# Variants of a nanobody against beta-microseminoprotein

The target was beta-microseminoprotein from Archosauria.

Target sequence: MKTFLACLLVLSVSVTASNASCYVLPLNPVKRGDEIIGSYDMKGEPHEFNSQWKTEDCLECSCSKFGISCCTTYARPVNFDEEKCVSIFNNTACAYEVVEKADHSKTCEVHEWVG

Starting nanobody, numbered sequentially along the chain: EVQLVESGGGLVQPGGSLRLSCAASGRISSVLAEAWYRQAPGKGRELVAGISSDGSTYYADSVKGRFTISRDNAKNTLYLQMNSLRPEDTAVYYCAAVVREDTQDDNYILHFGVYWGQGTLVTVSS

The two are predicted to dock like this:
């Protein structure tokens, strides 16, 4: 039996259908009196509308009346010699590094980045 | 592909208890955060409880002291123990997870996504 959650599912489906570096959490209202001023994130931290912040997982997030949107800010390497080289994510630098499989101190040429 | 499946919902009298489960399957590199949301008829989806990868937890004020979120890492399952249930707790409960899908063996594409279960109905009424 299919449900009639179409109005809410449309928002959720469009976000989850993205192959992307982004996701959206539903608005969980932070209130000041009767006014909604922002949203709690999944960890329960309050964020005001129009705020932006960066997470420890190298995501940049923003809060709007539609909820919290988080996206990666780094590019992904997509055109390099995959026989000799490997792509490794450096969480401190918030960036991919493409290095030789045999010697990670040696960088490889990357011909195309997407992000 | 990541899949979340909820179970444990049902009809219960006020003051009763239920334990919800959310089993995760699929290819998961890491889980950044997990949560239970609920949606009552005609209302938006609201965060009920959350747990982050370091084990810290969050509870909405309306459920604090009555609900407990937990996870079993060996079974890759999230739980919500709901005690002292009230009619206003009636809703469809959804689990959600923010995960990192590491596809290093499949072209080194790193994806983040939020995944939702199908929901499980909890009805609290006499």
């Amino acid at each position: 039996m299919k449900t009639f959650l179409a109005c809410l599912l449309v928002l959720s489906v469009s976000v989850t259908a993205s192959n992307a570096s982004c996701y959206v959490l539903p608005l969980n209202p932070v209130k000041r009196g009767d006014e909604i001023i922002g949203s709690y994130d999944m960890k329960g931290e309050p964020h005001e509308f129009n705020s932006q912040w960066k997470t420890e997982d190298c995501l940049e997030c923003s809060c709007s009346k539609f909820g919290i949107s988080c996206c990666t800010t780094y590019a992904r390497p997509v055109n390099f010699d995959e026989e000799k080289c490997v792509s490794i994510f450096n969480n401190t630098a918030c960036a991919y590094e493409v290095v030789e499989k045999a010697d990670h101190s040696k960088t490889c040429e990357v011909h195309e980045w997407v992000g | 592909e990541v899949q979340l499946v909820e179970s444990g919902g049902g009809l219960v009298q006020p003051g009763g208890s239920l334990r919800l489960s959310c089993a995760a399957s699929g290819r998961i590199s890491s889980v950044l955060a997990e949560a239970w949301y609920r949606q009552a008829p005609g209302k938006g989806r609201e965060l009920v409880a959350g747990i982050s990868s370091d084990g810290s937890t969050y509870y909405a004020d309306s459920v604090k002291g009555r609900f407990t979120i937990s996870r079993d890492n060996a079974k890759n399952t999230l739980y919500l123990q709901m005690n002292s249930l009230r009619p206003e707790d009636t809703a469809v409960y959804y689990c959600a997870a923010v995960v990192r899908e590491d596809t290093q063996d499949d072209n080194y594409i790193l994806h983040f996504g939020v995944y939702w279960g199908q929901g499980t109905l909890v009805t609290v009424s006499s």

All structures and changes in binding described here were predicted by computation, and none was measured.

1. The first mutant carried F112P, in the nanobody's CDR3, where the phenylalanine had rested against target residues Y23, D57, L59 and T72. It outperformed the starting design in silico and became the reference. P112 made no lasting contact, but the binder shifted, and its R100 gained a hydrogen bond to the backbone of target D57 and packing against target F89. Proline restricts the backbone, so the benefit may have come from a rearranged loop.

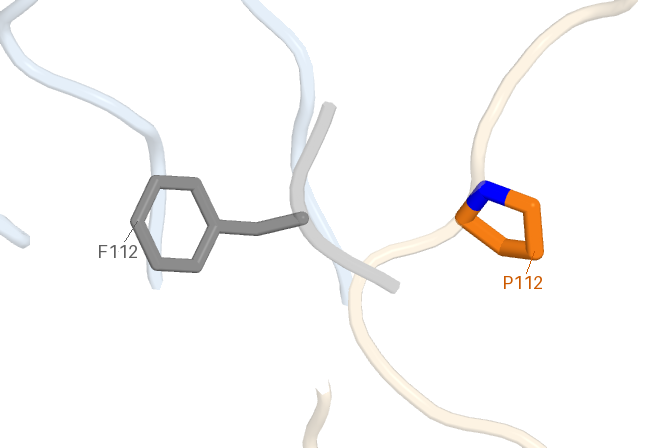
Close-up of F112P with the old binder laid onto the new pose, the old side chain gray and the new one orange; target residues, blue elsewhere, are too distant to be drawn. Each close-up shows one of several predicted models, with close polar atoms joined by dashes; the text follows the consensus of the predictions, so the two can differ.

2. Y58N in CDR2 was combined with G113I in CDR3. Y58 had lain against target K43 and G44, while G113 only grazed target Y23. The pair brought a large predicted loss. No reliable binding pose emerged. Removing the aromatic surface or crowding the loop with a branched side chain could each have been responsible.

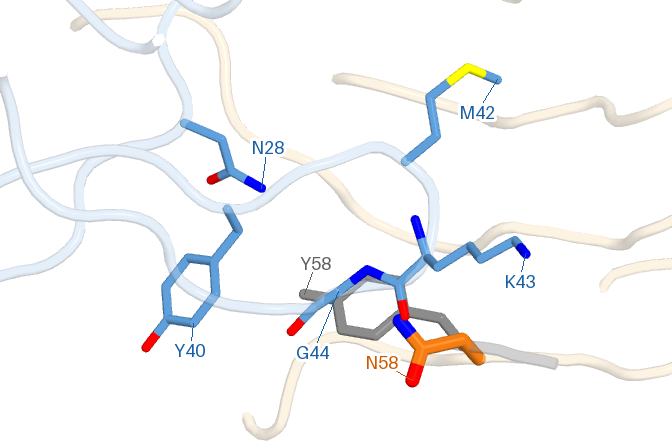
Close-up of Y58N with target N28, Y40, M42, K43 and G44.

3. L32F and E34Y both lay in CDR1, where L32 had leaned on target D57 and E34 had brushed target M42. In silico, this mutant underperformed the reference by a wide margin. The binder moved, leaving F32 in marginal contact with target Y23, K43 and D57, and Y34 with M42. Binder R100 also lost its hydrogen bond to D57, suggesting that one or both rings disturbed the fit.

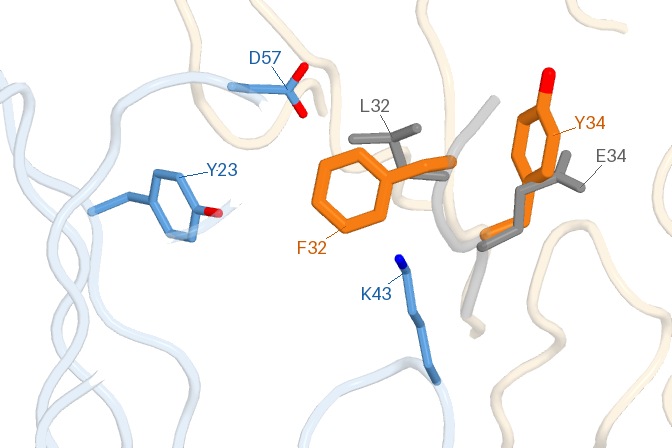
Close-up of L32F and E34Y with target Y23, K43 and D57, the old binder laid onto the new pose.

4. G50D changed a CDR2 glycine that had just reached target M42. The predicted loss was large. The complex could not be modelled with confidence. A plausible cause was the arrival of both bulk and a negative charge beside a nonpolar methionine.

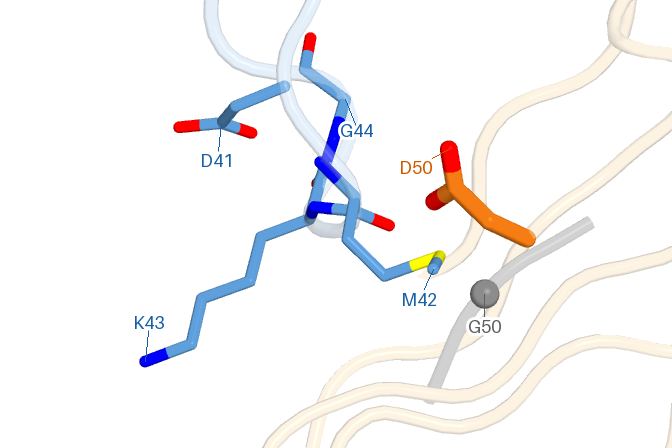
Close-up of G50D with target D41, M42, K43 and G44.

5. T103Y and V114Y placed two tyrosines in CDR3. T103 had hydrogen-bonded to target S87 and touched Y96, while V114 had sat against Y23 and L25 on a target strand. The mutant underperformed heavily in silico. Its placement on the target was uncertain, and although either ring may have been too large, their effects could not be separated.

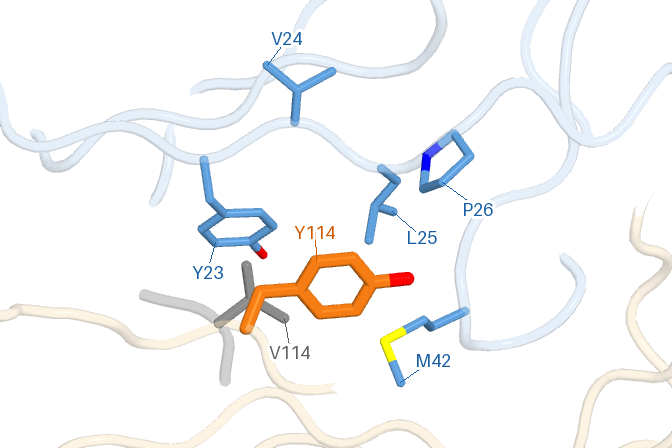
Close-up of V114Y with target Y23, V24, L25, P26 and M42.

6. Q104D replaced a CDR3 glutamine that had packed against target V86. The result was a predicted loss. D104 kept no consistent contact with the target, probably because the shorter, charged aspartate was a poorer partner for the hydrophobic valine.

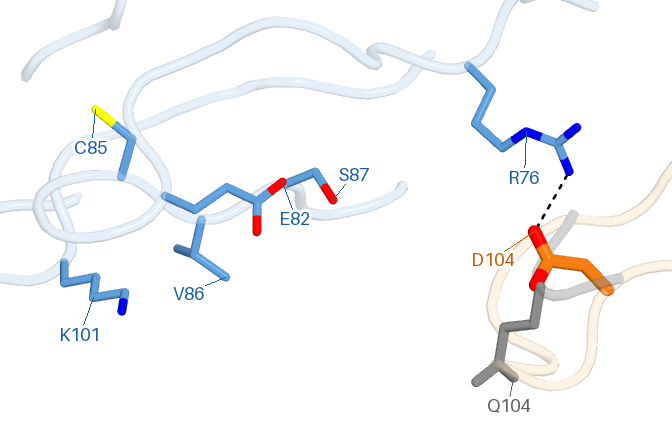
Close-up of Q104D with target R76, E82, C85, V86, S87 and K101.

7. R100T exchanged the CDR3 arginine that had bonded to the backbone of target D57 and lain against F89. A large predicted loss followed. There was no trustworthy pose to inspect, but threonine presumably lacked the reach and the guanidinium group with which arginine had engaged both partners.

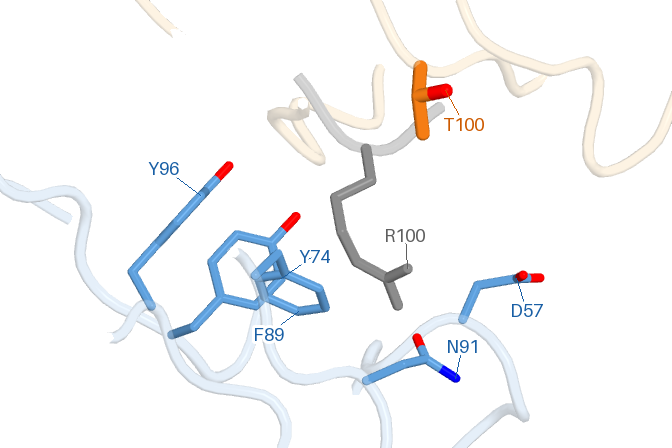
Close-up of R100T with target D57, Y74, F89, N91 and Y96.

8. S52N enlarged a CDR2 serine that had been in contact with target K43. This mutant underperformed the reference in silico. N52 still touched K43, so the contacts did not explain the difference.

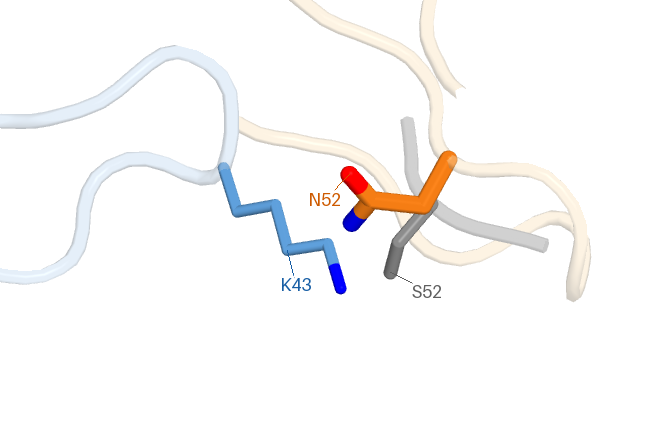
Close-up of S52N with target K43.

9. L32N and Y58L altered CDR1 and CDR2 together. L32 had contacted target D57, and Y58 had covered target K43 and G44. The combination produced a large predicted loss. No convincing complex was obtained. The polar asparagine may have packed less well than leucine, or the flat ring at position 58 may have been missed.

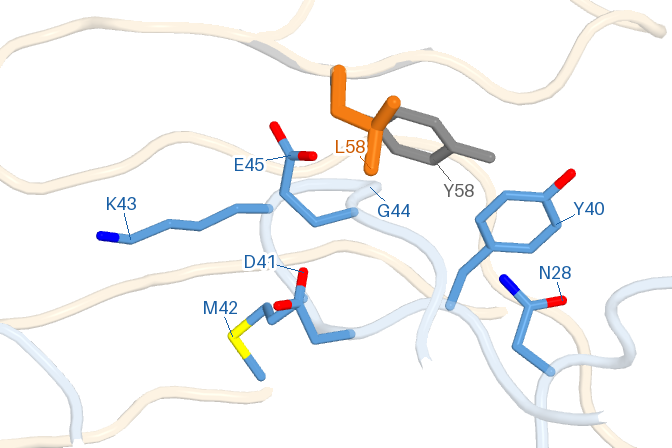
Close-up of Y58L with target N28 and Y40 through E45, the mutant laid onto the earlier design's pose.

10. L32Y changed only the CDR1 leucine beside target D57. The mutant underperformed markedly in silico. Y32 packed against target E56 as well as D57, but the hydrogen bond from binder R100 to the D57 backbone disappeared, as it had in the mutant carrying F32. Leucine's size and shape seemed to suit a spot where packing had to coexist with that bond.

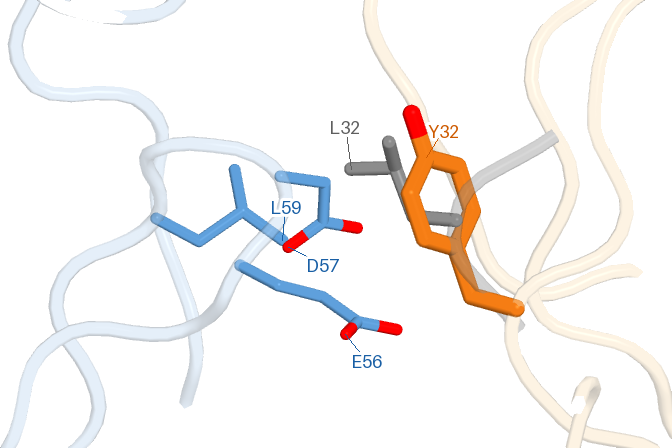
Close-up of L32Y with target E56, D57 and L59.

11. D106W substituted a CDR3 aspartate that had made no persistent contact with the target. It gave a large predicted loss. The binding pose became uncertain, and no direct contact of the aspartate accounted for this. It may have helped to shape the loop or favored a position facing water.

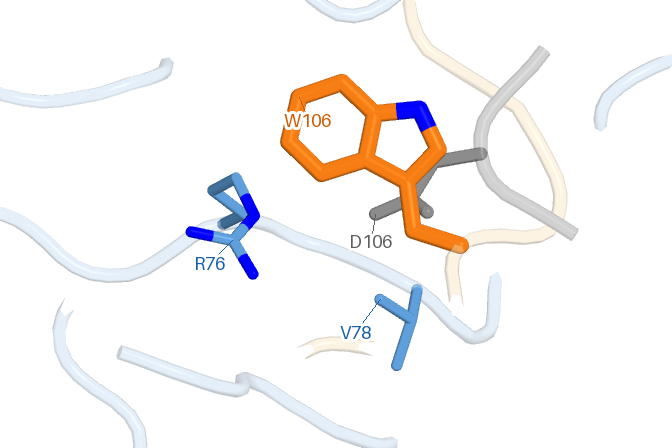
Close-up of D106W with target R76 and V78.

12. R100W was paired with D106E. R100 had engaged target F89 and the backbone of D57, whereas D106 had no regular partner on the target. The predicted loss was again large. The mutant could not be placed reliably. As with R100T, losing the arginine was a likely cause, although the longer acid at position 106 may have contributed.

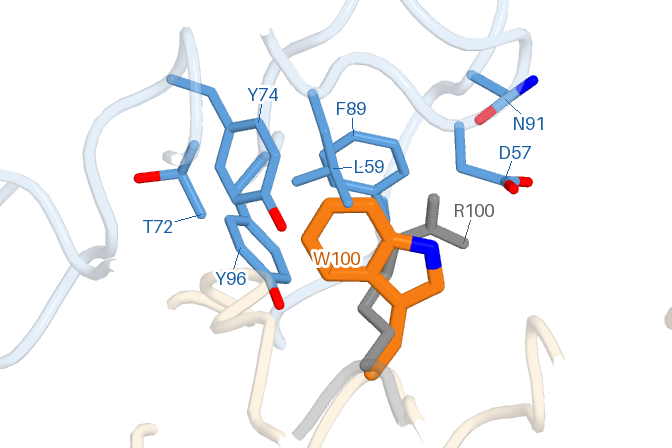
Close-up of R100W with target D57, L59, T72, Y74, F89, N91 and Y96, the mutant laid onto the earlier design's pose.

13. H111W and V114L changed the far end of CDR3. H111 had skimmed target S21 and R76, and V114 had rested on target Y23 and L25. Together they yielded a predicted gain, and both joined F112P in the new reference. The backbone of W111 hydrogen-bonded to S21, while L114 kept both of valine's partners. Tryptophan may have seated the loop better, or leucine may have covered the hydrophobic patch more fully, but neither was tested alone.

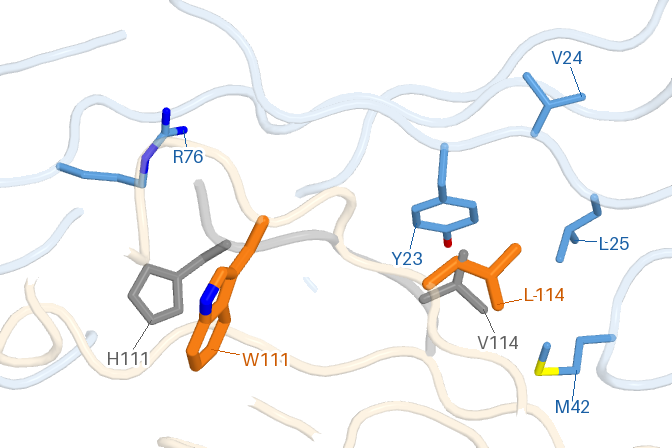
Close-up of H111W and V114L with target Y23, V24, L25, M42 and R76.

14. A33P replaced a CDR1 alanine that had nestled against target M42. Compared with the new reference, the mutant underperformed severely in silico. It had no dependable pose. Proline lacks a backbone NH and limits the chain's geometry, so it may have distorted the surface that received M42.

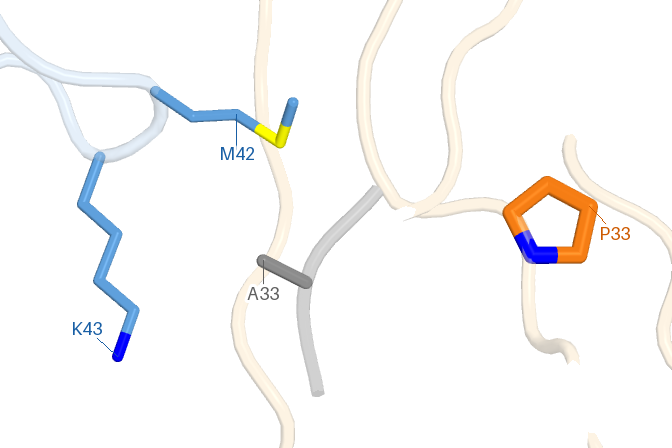
Close-up of A33P with target M42 and K43, the mutant laid onto the earlier design's pose.

15. L110G removed a CDR3 side chain that had touched target Y74 and F89 in the starting design but had no stable contact in the reference. The mutant outperformed the reference in silico and replaced it. G110 only brushed target Y74 and R76. Binder N107, however, now packed against target S87 and formed hydrogen bonds with it involving the backbone of each. Meanwhile, binder R100 left target F89, and binder T103 left S87 and Y96. Glycine's flexibility probably allowed the loop to trade one set of contacts for a more favorable one.

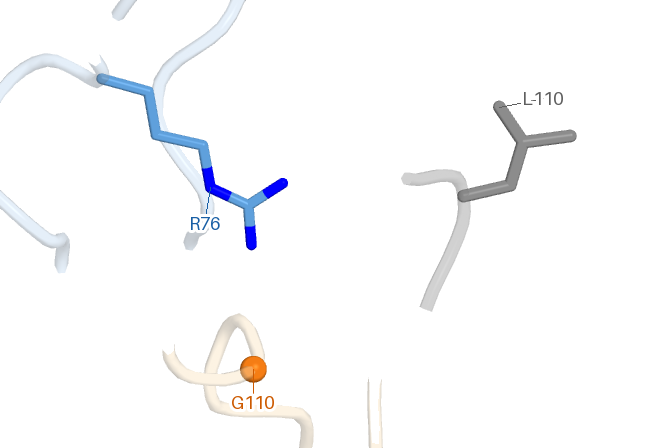
Close-up of L110G with target R76, the old binder laid onto the new pose.

The best design overall carried L110G, H111W, F112P and V114L. It far outperformed the starting nanobody in silico, and its interface was predicted with confidence.

Final sequence: EVQLVESGGGLVQPGGSLRLSCAASGRISSVLAEAWYRQAPGKGRELVAGISSDGSTYYADSVKGRFTISRDNAKNTLYLQMNSLRPEDTAVYYCAAVVREDTQDDNYIGWPGLYWGQGTLVTVSS

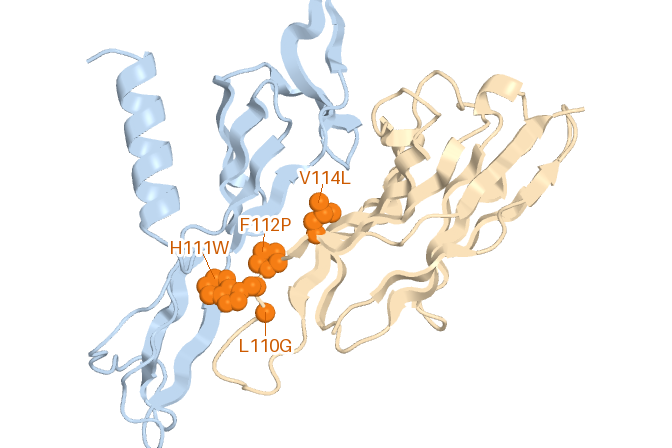
The whole final complex, with the target pale blue, the binder pale orange and the side chains that differ from the start as orange spheres.

Around target M42, the predictions favored a largely nonpolar cradle, formed by binder A33, A35, L47 and V98. Aromatic residues flanked it, with binder Y37 and W116 on target P26 and binder Y58 on target K43 and G44. Aspartate at binder position 50 and proline at 33 were strongly disfavored, and asparagine at 52 less so. Both mutants lacking Y58 fared poorly, though each carried a second mutation.

Near target D57, the predictions favored leucine at binder position 32 and arginine at 100, which in the final model hydrogen-bonded to the D57 backbone and to target Y74. Every mutant that replaced either residue showed a large predicted loss.

Further along CDR3, loop shape appeared to matter alongside side-chain chemistry. Hydrogen bonds involving backbone atoms linked binder N107 to target S87, Y108 to target P77, I109 to target R76 and Y96, and P112 to target S21. The predictions favored flexible glycine at 110 and rigid proline at 112. They also favored, as a pair, a broad aromatic at 111, lying on target S21, T72, Y74 and R76, and an aliphatic leucine at 114, on target Y23 and L25. They argued against aspartate at 104, tryptophan at 106, and tyrosines at 103 and 114 together.